# Mutational analysis of a nanobody designed against an ArsR family regulator

The target was an ArsR family transcriptional regulator from a Planctomycetota bacterium.

Target sequence: MNATQPIPWQSLEKAAECFRVLAHPVRLRIVETVLARRATVGELAEVCELPPAMMSAHLRLMQRCGLLLAEREGRFCHYRAATDCLVDLMTCIRHRFDGEPPPPRKRS

Starting nanobody, numbered sequentially along the chain: QVQLVESGGGLVQAGGSLRLSCAASGSKYPIYSAGWYRQAPGKQRELVAAIIYLRGTKYADSVKGRFTLSRDNAKNTVYLQMNSLKPEDTAVYYCNVFLYRDYWGQGTQVTVSS

A model of the two together, with the target as the first chain:
Amino acid sequence: MNATQPIPWQSLEKAAECFRVLAHPVRLRIVETVLARRATVGELAEVCELPPAMMSAHLRLMQRCGLLLAEREGRFCHYRAATDCLVDLMTCIRHRFDGEPPPPRKRS
Amino acid sequence: QVQLVESGGGLVQAGGSLRLSCAASGSKYPIYSAGWYRQAPGKQRELVAAIIYLRGTKYADSVKGRFTLSRDNAKNTVYLQMNSLKPEDTAVYYCNVFLYRDYWGQGTQVTVSS
């Protein structure tokens, strides 16, 4: 990696699309889940409380942008995170948002 | 990058207790799925107990009611409390953690004498 050169514009465009995909609570829950265990469509649908068809749509979108990989184990397809960089992302999310939300500002 | 440090094994008389510890270092992210496997000489490695993210804790039938799996999230440490130990519990016990991929400990020997 060339640390003294700017990231190419083409790479930033690809990264921006991945962040657009990640800007969804269900898709963030999917990342959290697959970092913590391998999971089938059915298991992810259960976790996210969605119909399997809706879950499949999320998974295809995330797979298309390179966030997830599908792996076959016999007749079942399991999903996993495509890169360990997602651990760093979820670490930041936990640090910033894990806890009680700030109280609404009513008097200041 | 995650490294697992196991402790708490040793020699104990039948009916005794041991507590295994597995500390995960090198991870800033919590460990949601972790567990213990064991392998006796001449046998296949088998699951003893695991905490599985959003599924709860699973125990092998042979240890239910005697072993308790727990964790301390602040320390990224998983514990296996082993009570009422039997000679057939003698094995090398391996810690397993899943975060993106599987990580395995070096193994700790548990020996239960008659």

All structures and outcomes described here were predicted by computation, and none was measured experimentally.

Step 1. The mutation p.Tyr100Leu replaced a CDR3 tyrosine that lay against target Leu35, Ala81, Thr83 and Asp84 and formed a main-chain hydrogen bond with Leu35. Built from the starting design, which served as the first baseline, the variant was predicted to be a much weaker binder and was discarded. It could not be placed reliably on the target. Leucine keeps the hydrophobic character but probably lacked the reach and flat surface needed to cover this patch.

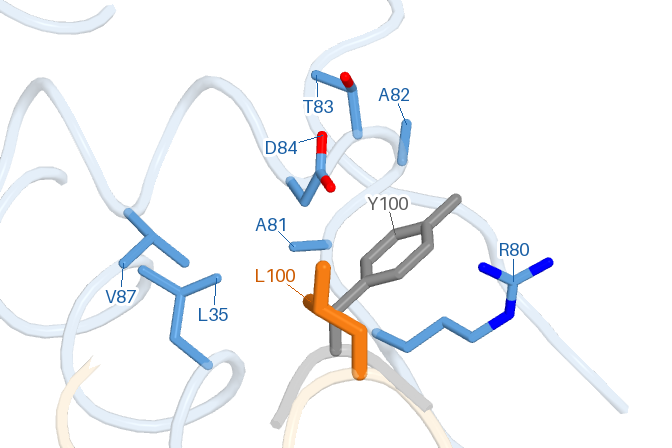
Close-up of p.Tyr100Leu, with the old side chain in gray, the new one in orange and target residues, including Leu35, Ala81 and Asp84, in blue. The close-ups each come from a single predicted structure, whose polar contacts are dashed; the text counts only contacts that most of the models share.

Step 2. The same tyrosine, spanning target Leu35 and the stretch from Ala81 to Asp84, was next enlarged by p.Tyr100Trp. This shifted predicted binding favorably, and the variant became the baseline. Tryptophan kept the main-chain bond to Leu35 and, while no longer packing against that residue, covered Ala81 through Asp84 and reached Val87. Elsewhere, binder Tyr29 gained contact with target Leu35, and binder Arg55 with target Arg37. The broader ring system probably suited a surface made of small side chains.

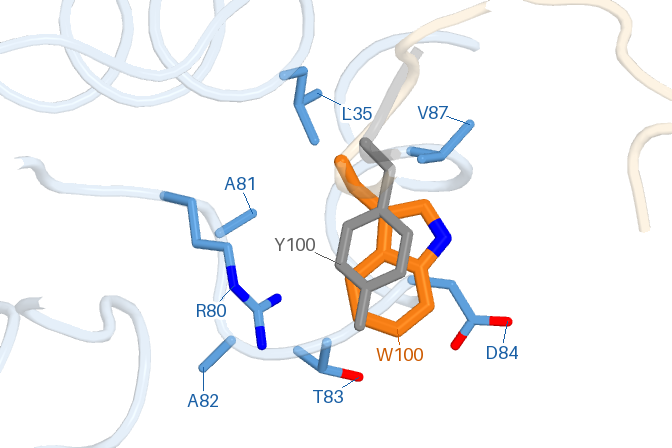
Close-up of p.Tyr100Trp with target Leu35, Arg80 to Asp84 and Val87.

Step 3. Three mutations were combined: p.Lys28Arg and p.Tyr29Phe in CDR1, and p.Phe98Glu in CDR3. Binder Lys28 had only grazed target Thr91, whereas Tyr29 had rested on Leu35, Val87, Met90, Thr91 and Arg94, and Phe98 on Leu35 through Arg38. Relative to the baseline, predicted binding deteriorated sharply, and the set was dropped. No dependable binding mode emerged. Exchanging a ring for a carboxylate was the most drastic change, but this step alone could not apportion the loss.

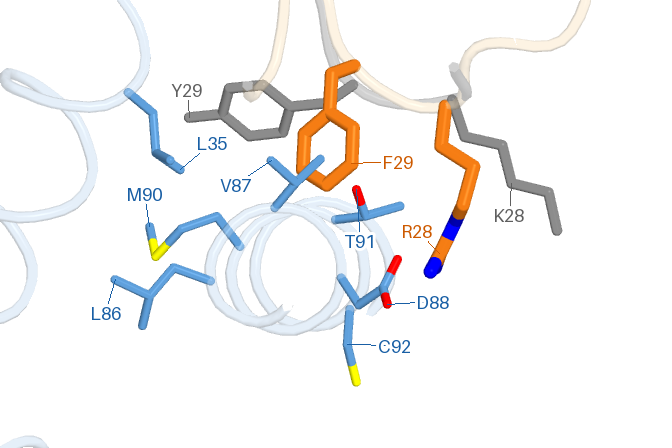
Close-up of p.Tyr29Phe and p.Lys28Arg, superimposed on the earlier design's pose, with target Leu35, Val87, Met90 and Thr91.

Step 4. The mutation p.Phe98Glu was then made alone, removing the ring that covered target Leu35, Ala36, Arg37 and Arg38, where a helix gives way to a loop. The variant was predicted to bind far less strongly than the baseline and was rejected. Its position on the target was again uncertain, so this mutation sufficed for a loss like that in step 3. Although two arginines might seem to invite an acid, the site apparently needed a ring against Leu35, Ala36 and the aliphatic parts of those arginines.

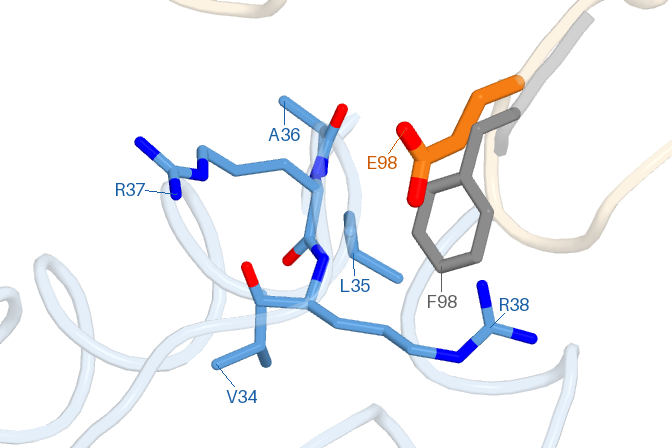
Close-up of p.Phe98Glu, overlaid on the earlier design's pose, with target Val34 to Arg38.

Step 5. In CDR1, p.Pro30Asp replaced a proline that leaned on target Arg94. The resulting variant was the weaker predicted binder, and proline was retained. Aspartate made no persistent contact with the target, despite its charge being opposite to that of Arg94. Binder Tyr29 also lost target Leu35, although binder Arg55 gained a salt bridge to target Glu46. Proline may have contributed both a nonpolar contact and a backbone restraint that positioned its neighbor.

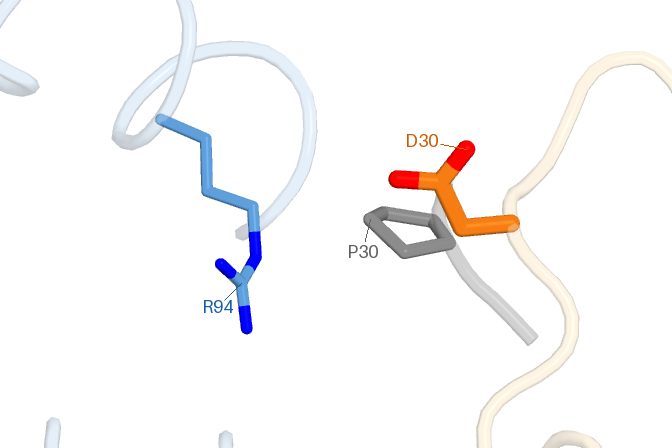
Close-up of p.Pro30Asp with target Arg94.

Step 6. Adjacent CDR3 residues were changed together by p.Phe98Glu, p.Leu99Phe and p.Trp100Tyr. Phe98 had covered target Leu35 to Arg38, Leu99 had touched Leu35 and Val87, and Trp100 had bonded to the Leu35 backbone while covering Ala81 to Asp84 and Val87. Placed in the baseline, these mutations shifted predicted binding very unfavorably and were not kept. The model settled on no credible complex. Glu98 had done as much alone, so the rings at positions 99 and 100 evidently could not compensate, and their own effects were obscured.

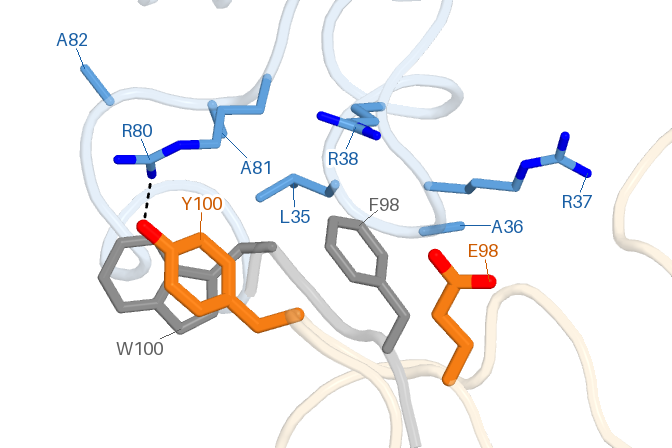
Close-up of p.Trp100Tyr and p.Phe98Glu with target Leu35 to Arg38 and Arg80 to Ala82.

Step 7. The next variant carried p.Tyr29Phe, p.Arg55Ile and p.Phe98Glu. Tyr29 had lain on target Leu35 and the helix from Val87 to Arg94, and Phe98 on Leu35 to Arg38. Arg55, in CDR2, had formed a salt bridge with target Glu43 while pressing against the similarly charged Arg37. Predicted binding deteriorated greatly, and the baseline stood. As with every variant containing Glu98, no reliable placement was found, leaving the merits of Phe29 and Ile55 unknown.

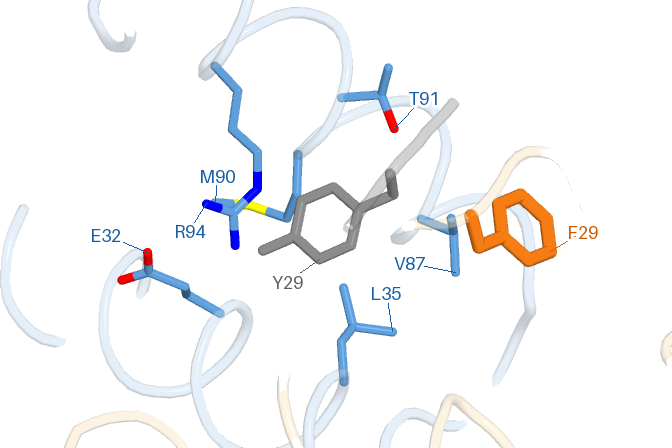
Close-up of p.Tyr29Phe with target Leu35, Val87, Met90, Thr91 and Arg94.

Step 8. CDR1 was remodeled by p.Tyr29Arg, p.Pro30Ile and p.Tyr32Trp. Tyr29 had touched target Leu35, Val87, Met90, Thr91 and Arg94, Pro30 had touched Arg94, and Tyr32 had packed against Ala36 and hydrogen-bonded to Arg94. The variant was expected to bind much less strongly than the baseline and was set aside. Arg29 held only Thr91, through packing and a backbone hydrogen bond, Ile30 had no lasting partner, and Trp32 merely brushed Ala36. Binder Tyr53 exchanged its packing on target Thr33 and Arg37 for contacts with Glu32 and Arg94, and binder Phe98 lost target Arg38. The loss of CDR1 packing probably unsettled the wider interface, though no single mutation could be blamed.

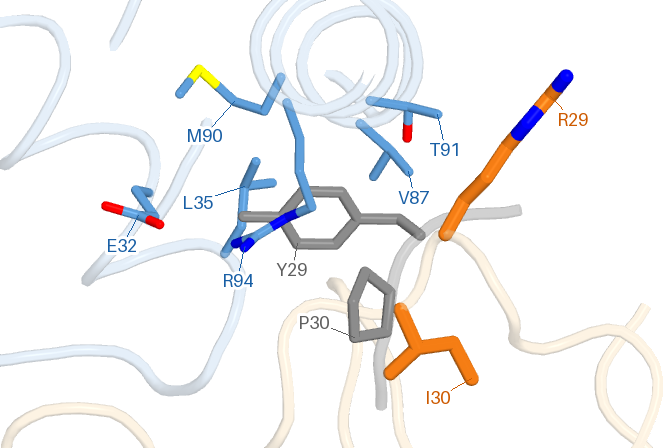
Close-up of p.Tyr29Arg and p.Pro30Ile with target Leu35, Val87, Met90, Thr91 and Arg94.

Step 9. The mutations p.Tyr32Phe, p.Tyr53Val and p.Arg55Lys were made together. Tyr32 had engaged target Ala36 and Arg94, and Arg55 had engaged Arg37 and Glu43. Tyr53, in CDR2, had covered Thr33, Ala36 and Arg37, with a backbone hydrogen bond to the last. This variant was predicted to be the weaker binder and was not carried forward. Phe32 packed only against Arg94, Val53 lost Thr33 and the hydrogen bond, and Lys55 reproduced the arginine's contacts, including the like-charge pairing. The smaller residue at position 53 was a plausible cause, but it was not isolated.

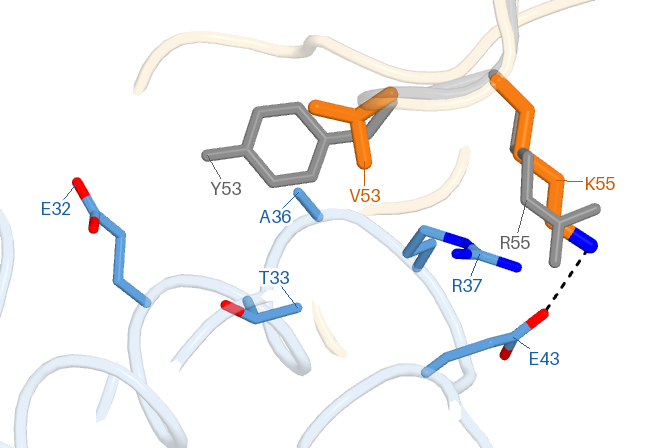
Close-up of p.Tyr53Val and p.Arg55Lys with target Thr33, Ala36, Arg37 and Glu43.

Step 10. The mutation p.Tyr53Phe removed only the hydroxyl from the CDR2 ring that lay on target Thr33, Ala36 and Arg37. It produced a large unfavorable shift in predicted binding, so tyrosine stayed. Phenylalanine preserved the same packing and the backbone bond to Arg37, and the contacts therefore did not explain the loss. The hydroxyl may have mattered near target Glu32, to which Tyr53 had hydrogen-bonded in the starting design, although that bond was not seen in the baseline.

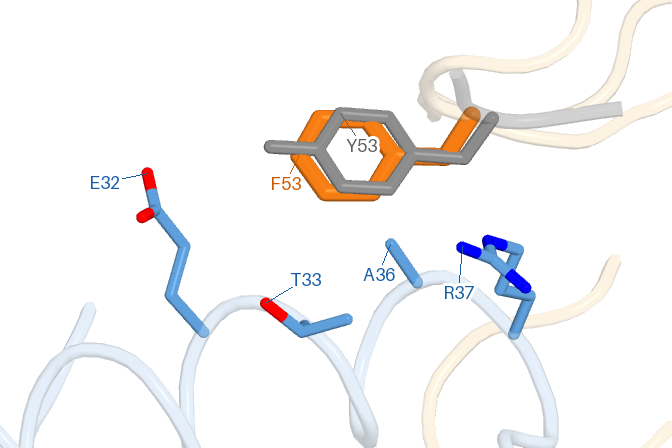
Close-up of p.Tyr53Phe with target Glu32, Thr33, Ala36 and Arg37.

Step 11. With p.Trp100Arg, a cation replaced the ring system that covered target Ala81 to Asp84 and Val87 and whose backbone bonded to Leu35. Against the baseline, predicted binding deteriorated severely, and the mutation was rejected. The variant had no well-defined position on the target, despite the prospect of pairing with Asp84. Taken with the leucine result, this suggested that position 100 required a broad aromatic face, which neither length nor hydrophobicity alone could replace.

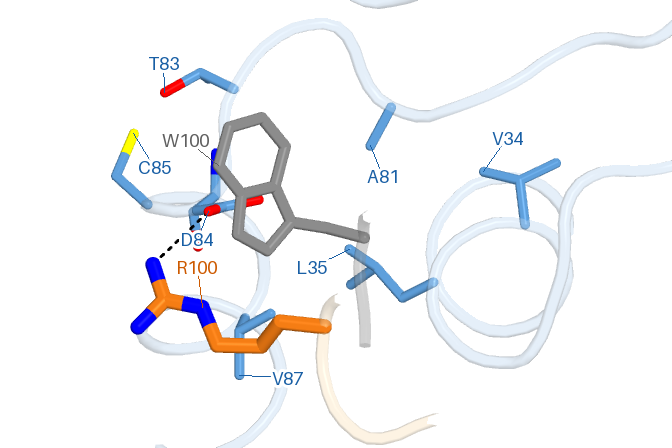
Close-up of p.Trp100Arg with target Leu35, Ala81, Thr83, Asp84 and Val87.

Step 12. The mutation p.Leu99Phe was examined alone, at the CDR3 position touching target Leu35 and Val87. In the model the variant bound less strongly than the baseline, and leucine was kept. Phenylalanine retained only Val87. Binder Tyr29 lost target Leu35, Met90 and Arg94 while gaining a hydrogen bond to Asp88, and binder Arg55 gained a salt bridge to target Glu46. The bulkier ring probably displaced Tyr29 from the hydrophobic surface that the two residues shared.

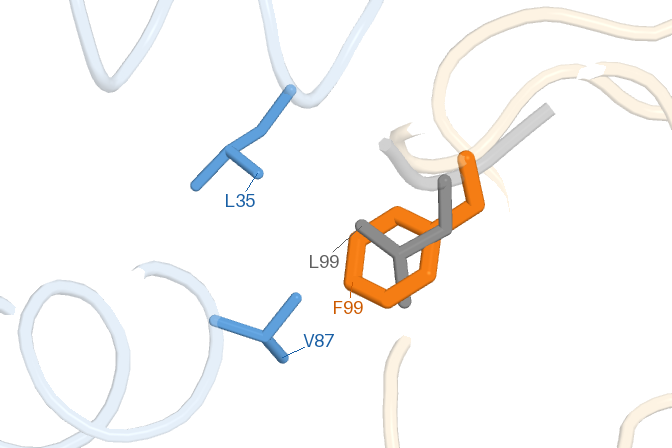
Close-up of p.Leu99Phe with target Leu35 and Val87.

Step 13. The mutation p.Phe98Arg put a positive charge in place of the ring resting on target Leu35 to Arg38. The variant was by far the weaker predicted binder and was discarded. No trustworthy arrangement of the complex was obtained. Repulsion from target Arg37 and Arg38 may have contributed, but because glutamate had also fared badly, loss of aromatic packing was the likelier common cause.

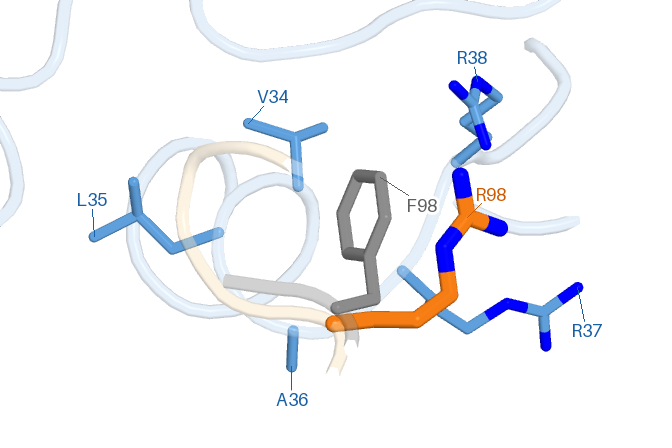
Close-up of p.Phe98Arg, superimposed on the earlier design's pose, with target Val34 to Arg38.

Step 14. The mutation p.Phe98Tyr added a hydroxyl to the same ring over target Leu35, Ala36, Arg37 and Arg38. Predicted binding shifted favorably, and this variant, carrying Tyr98 and Trp100, became the baseline. Tyrosine packed against the same residues and formed no new hydrogen bond, so the contacts did not account for the gain. A ring with a polar edge may simply have suited the arginine-rich surroundings better.

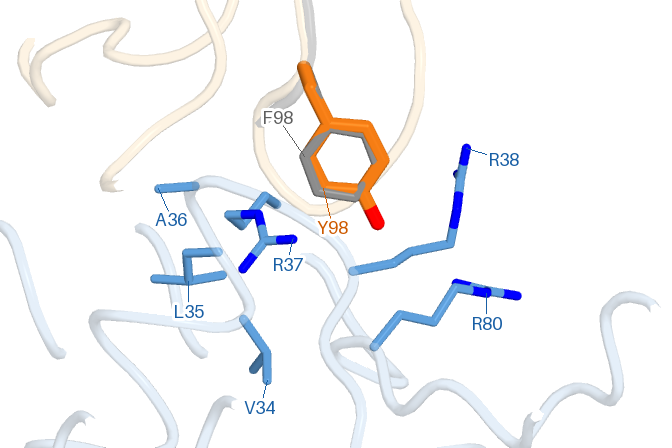
Close-up of p.Phe98Tyr with target Val34 to Arg38 and Arg80.

Step 15. In CDR1, p.Tyr29Glu replaced the ring lying along target Val87, Met90, Thr91 and Arg94. Relative to the new baseline, computed binding deteriorated, and tyrosine was retained. Glutamate formed a salt bridge with Arg94 and both packed against and hydrogen-bonded to Thr91, but it abandoned Val87 and Met90. Binder Lys28 gained contact with target Thr91, while binder Trp100 lost target Ala81 and Ala82. The new polar interactions apparently did not repay the lost hydrophobic coverage.

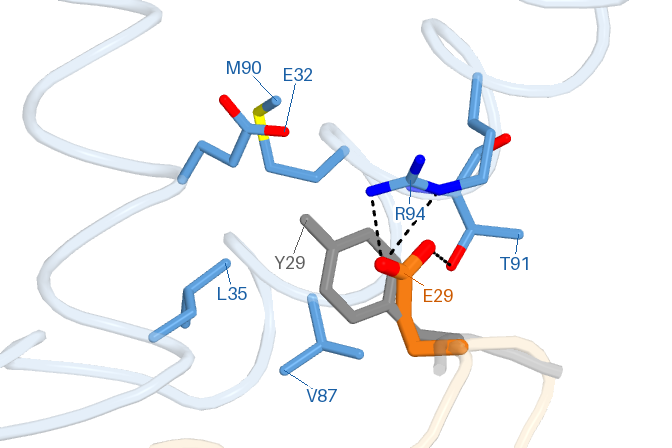
Close-up of p.Tyr29Glu with target Val87, Met90, Thr91 and Arg94.

Step 16. The mutations p.Tyr32Phe, p.Ser33Thr and p.Arg55Asp were combined. Tyr32 had touched target Ala36 and hydrogen-bonded to Arg94, Ser33 had hydrogen-bonded to the Ala36 backbone, and Arg55 had paired with Glu43 and Glu46 while lying close to Arg37. The variant was predicted to bind more strongly than the baseline and replaced it. Phe32 kept Ala36 but lost the bond to Arg94, and Thr33 preserved the serine's hydrogen bond. Asp55 gave up both glutamates and formed a salt bridge with Arg37. Turning repulsion into attraction was a plausible source of the gain, although none of these mutations was tested alone.

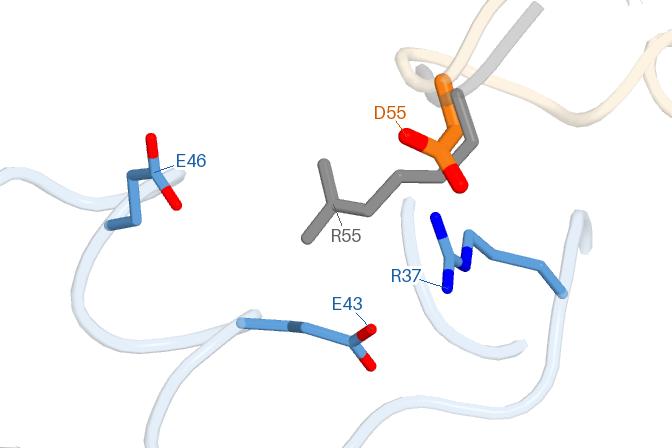
Close-up of p.Arg55Asp with target Arg37, Glu43 and Glu46.

The best design overall was that of step 16, carrying p.Tyr32Phe, p.Ser33Thr, p.Arg55Asp, p.Phe98Tyr and p.Tyr100Trp. It was predicted to bind far better than the starting nanobody, and its interface was modeled with confidence.

Final nanobody sequence: QVQLVESGGGLVQAGGSLRLSCAASGSKYPIFTAGWYRQAPGKQRELVAAIIYLDGTKYADSVKGRFTLSRDNAKNTVYLQMNSLKPEDTAVYYCNVYLWRDYWGQGTQVTVSS

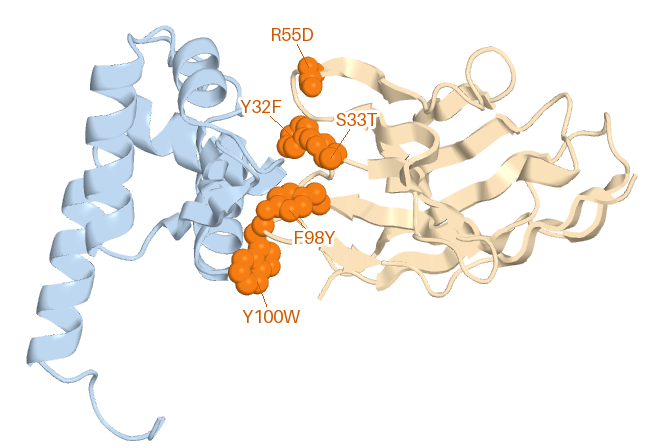
The whole final complex, with the target in pale blue, the binder in pale orange and side chains differing from the start as orange spheres.

Taken together, the predictions favored aromatic coverage of three target surfaces. The segment from Leu35 to Arg38 was best served by tyrosine at binder position 98, the patch comprising Ala81 to Asp84 and Val87 by tryptophan at 100, and the helix from Val87 to Arg94 by tyrosine at 29. Beside these, the models preferred leucine at 99, proline at 30, and tyrosine with its hydroxyl at 53, over target Thr33, Ala36 and Arg37. An acid at binder position 55 facing target Arg37, phenylalanine at 32 and threonine at 33 were favored as a group. Binder Ile52, Leu54 and Asp102 contacted target Arg37, Val47 and Arg38, respectively, but were never varied.

The predictions argued against a charge of either sign at binder position 98, leucine or arginine at 100, phenylalanine at 53 or 99, and an acid at 29 or 30. On this target, a nearby opposite charge was a poor reason to give up a well-packed ring.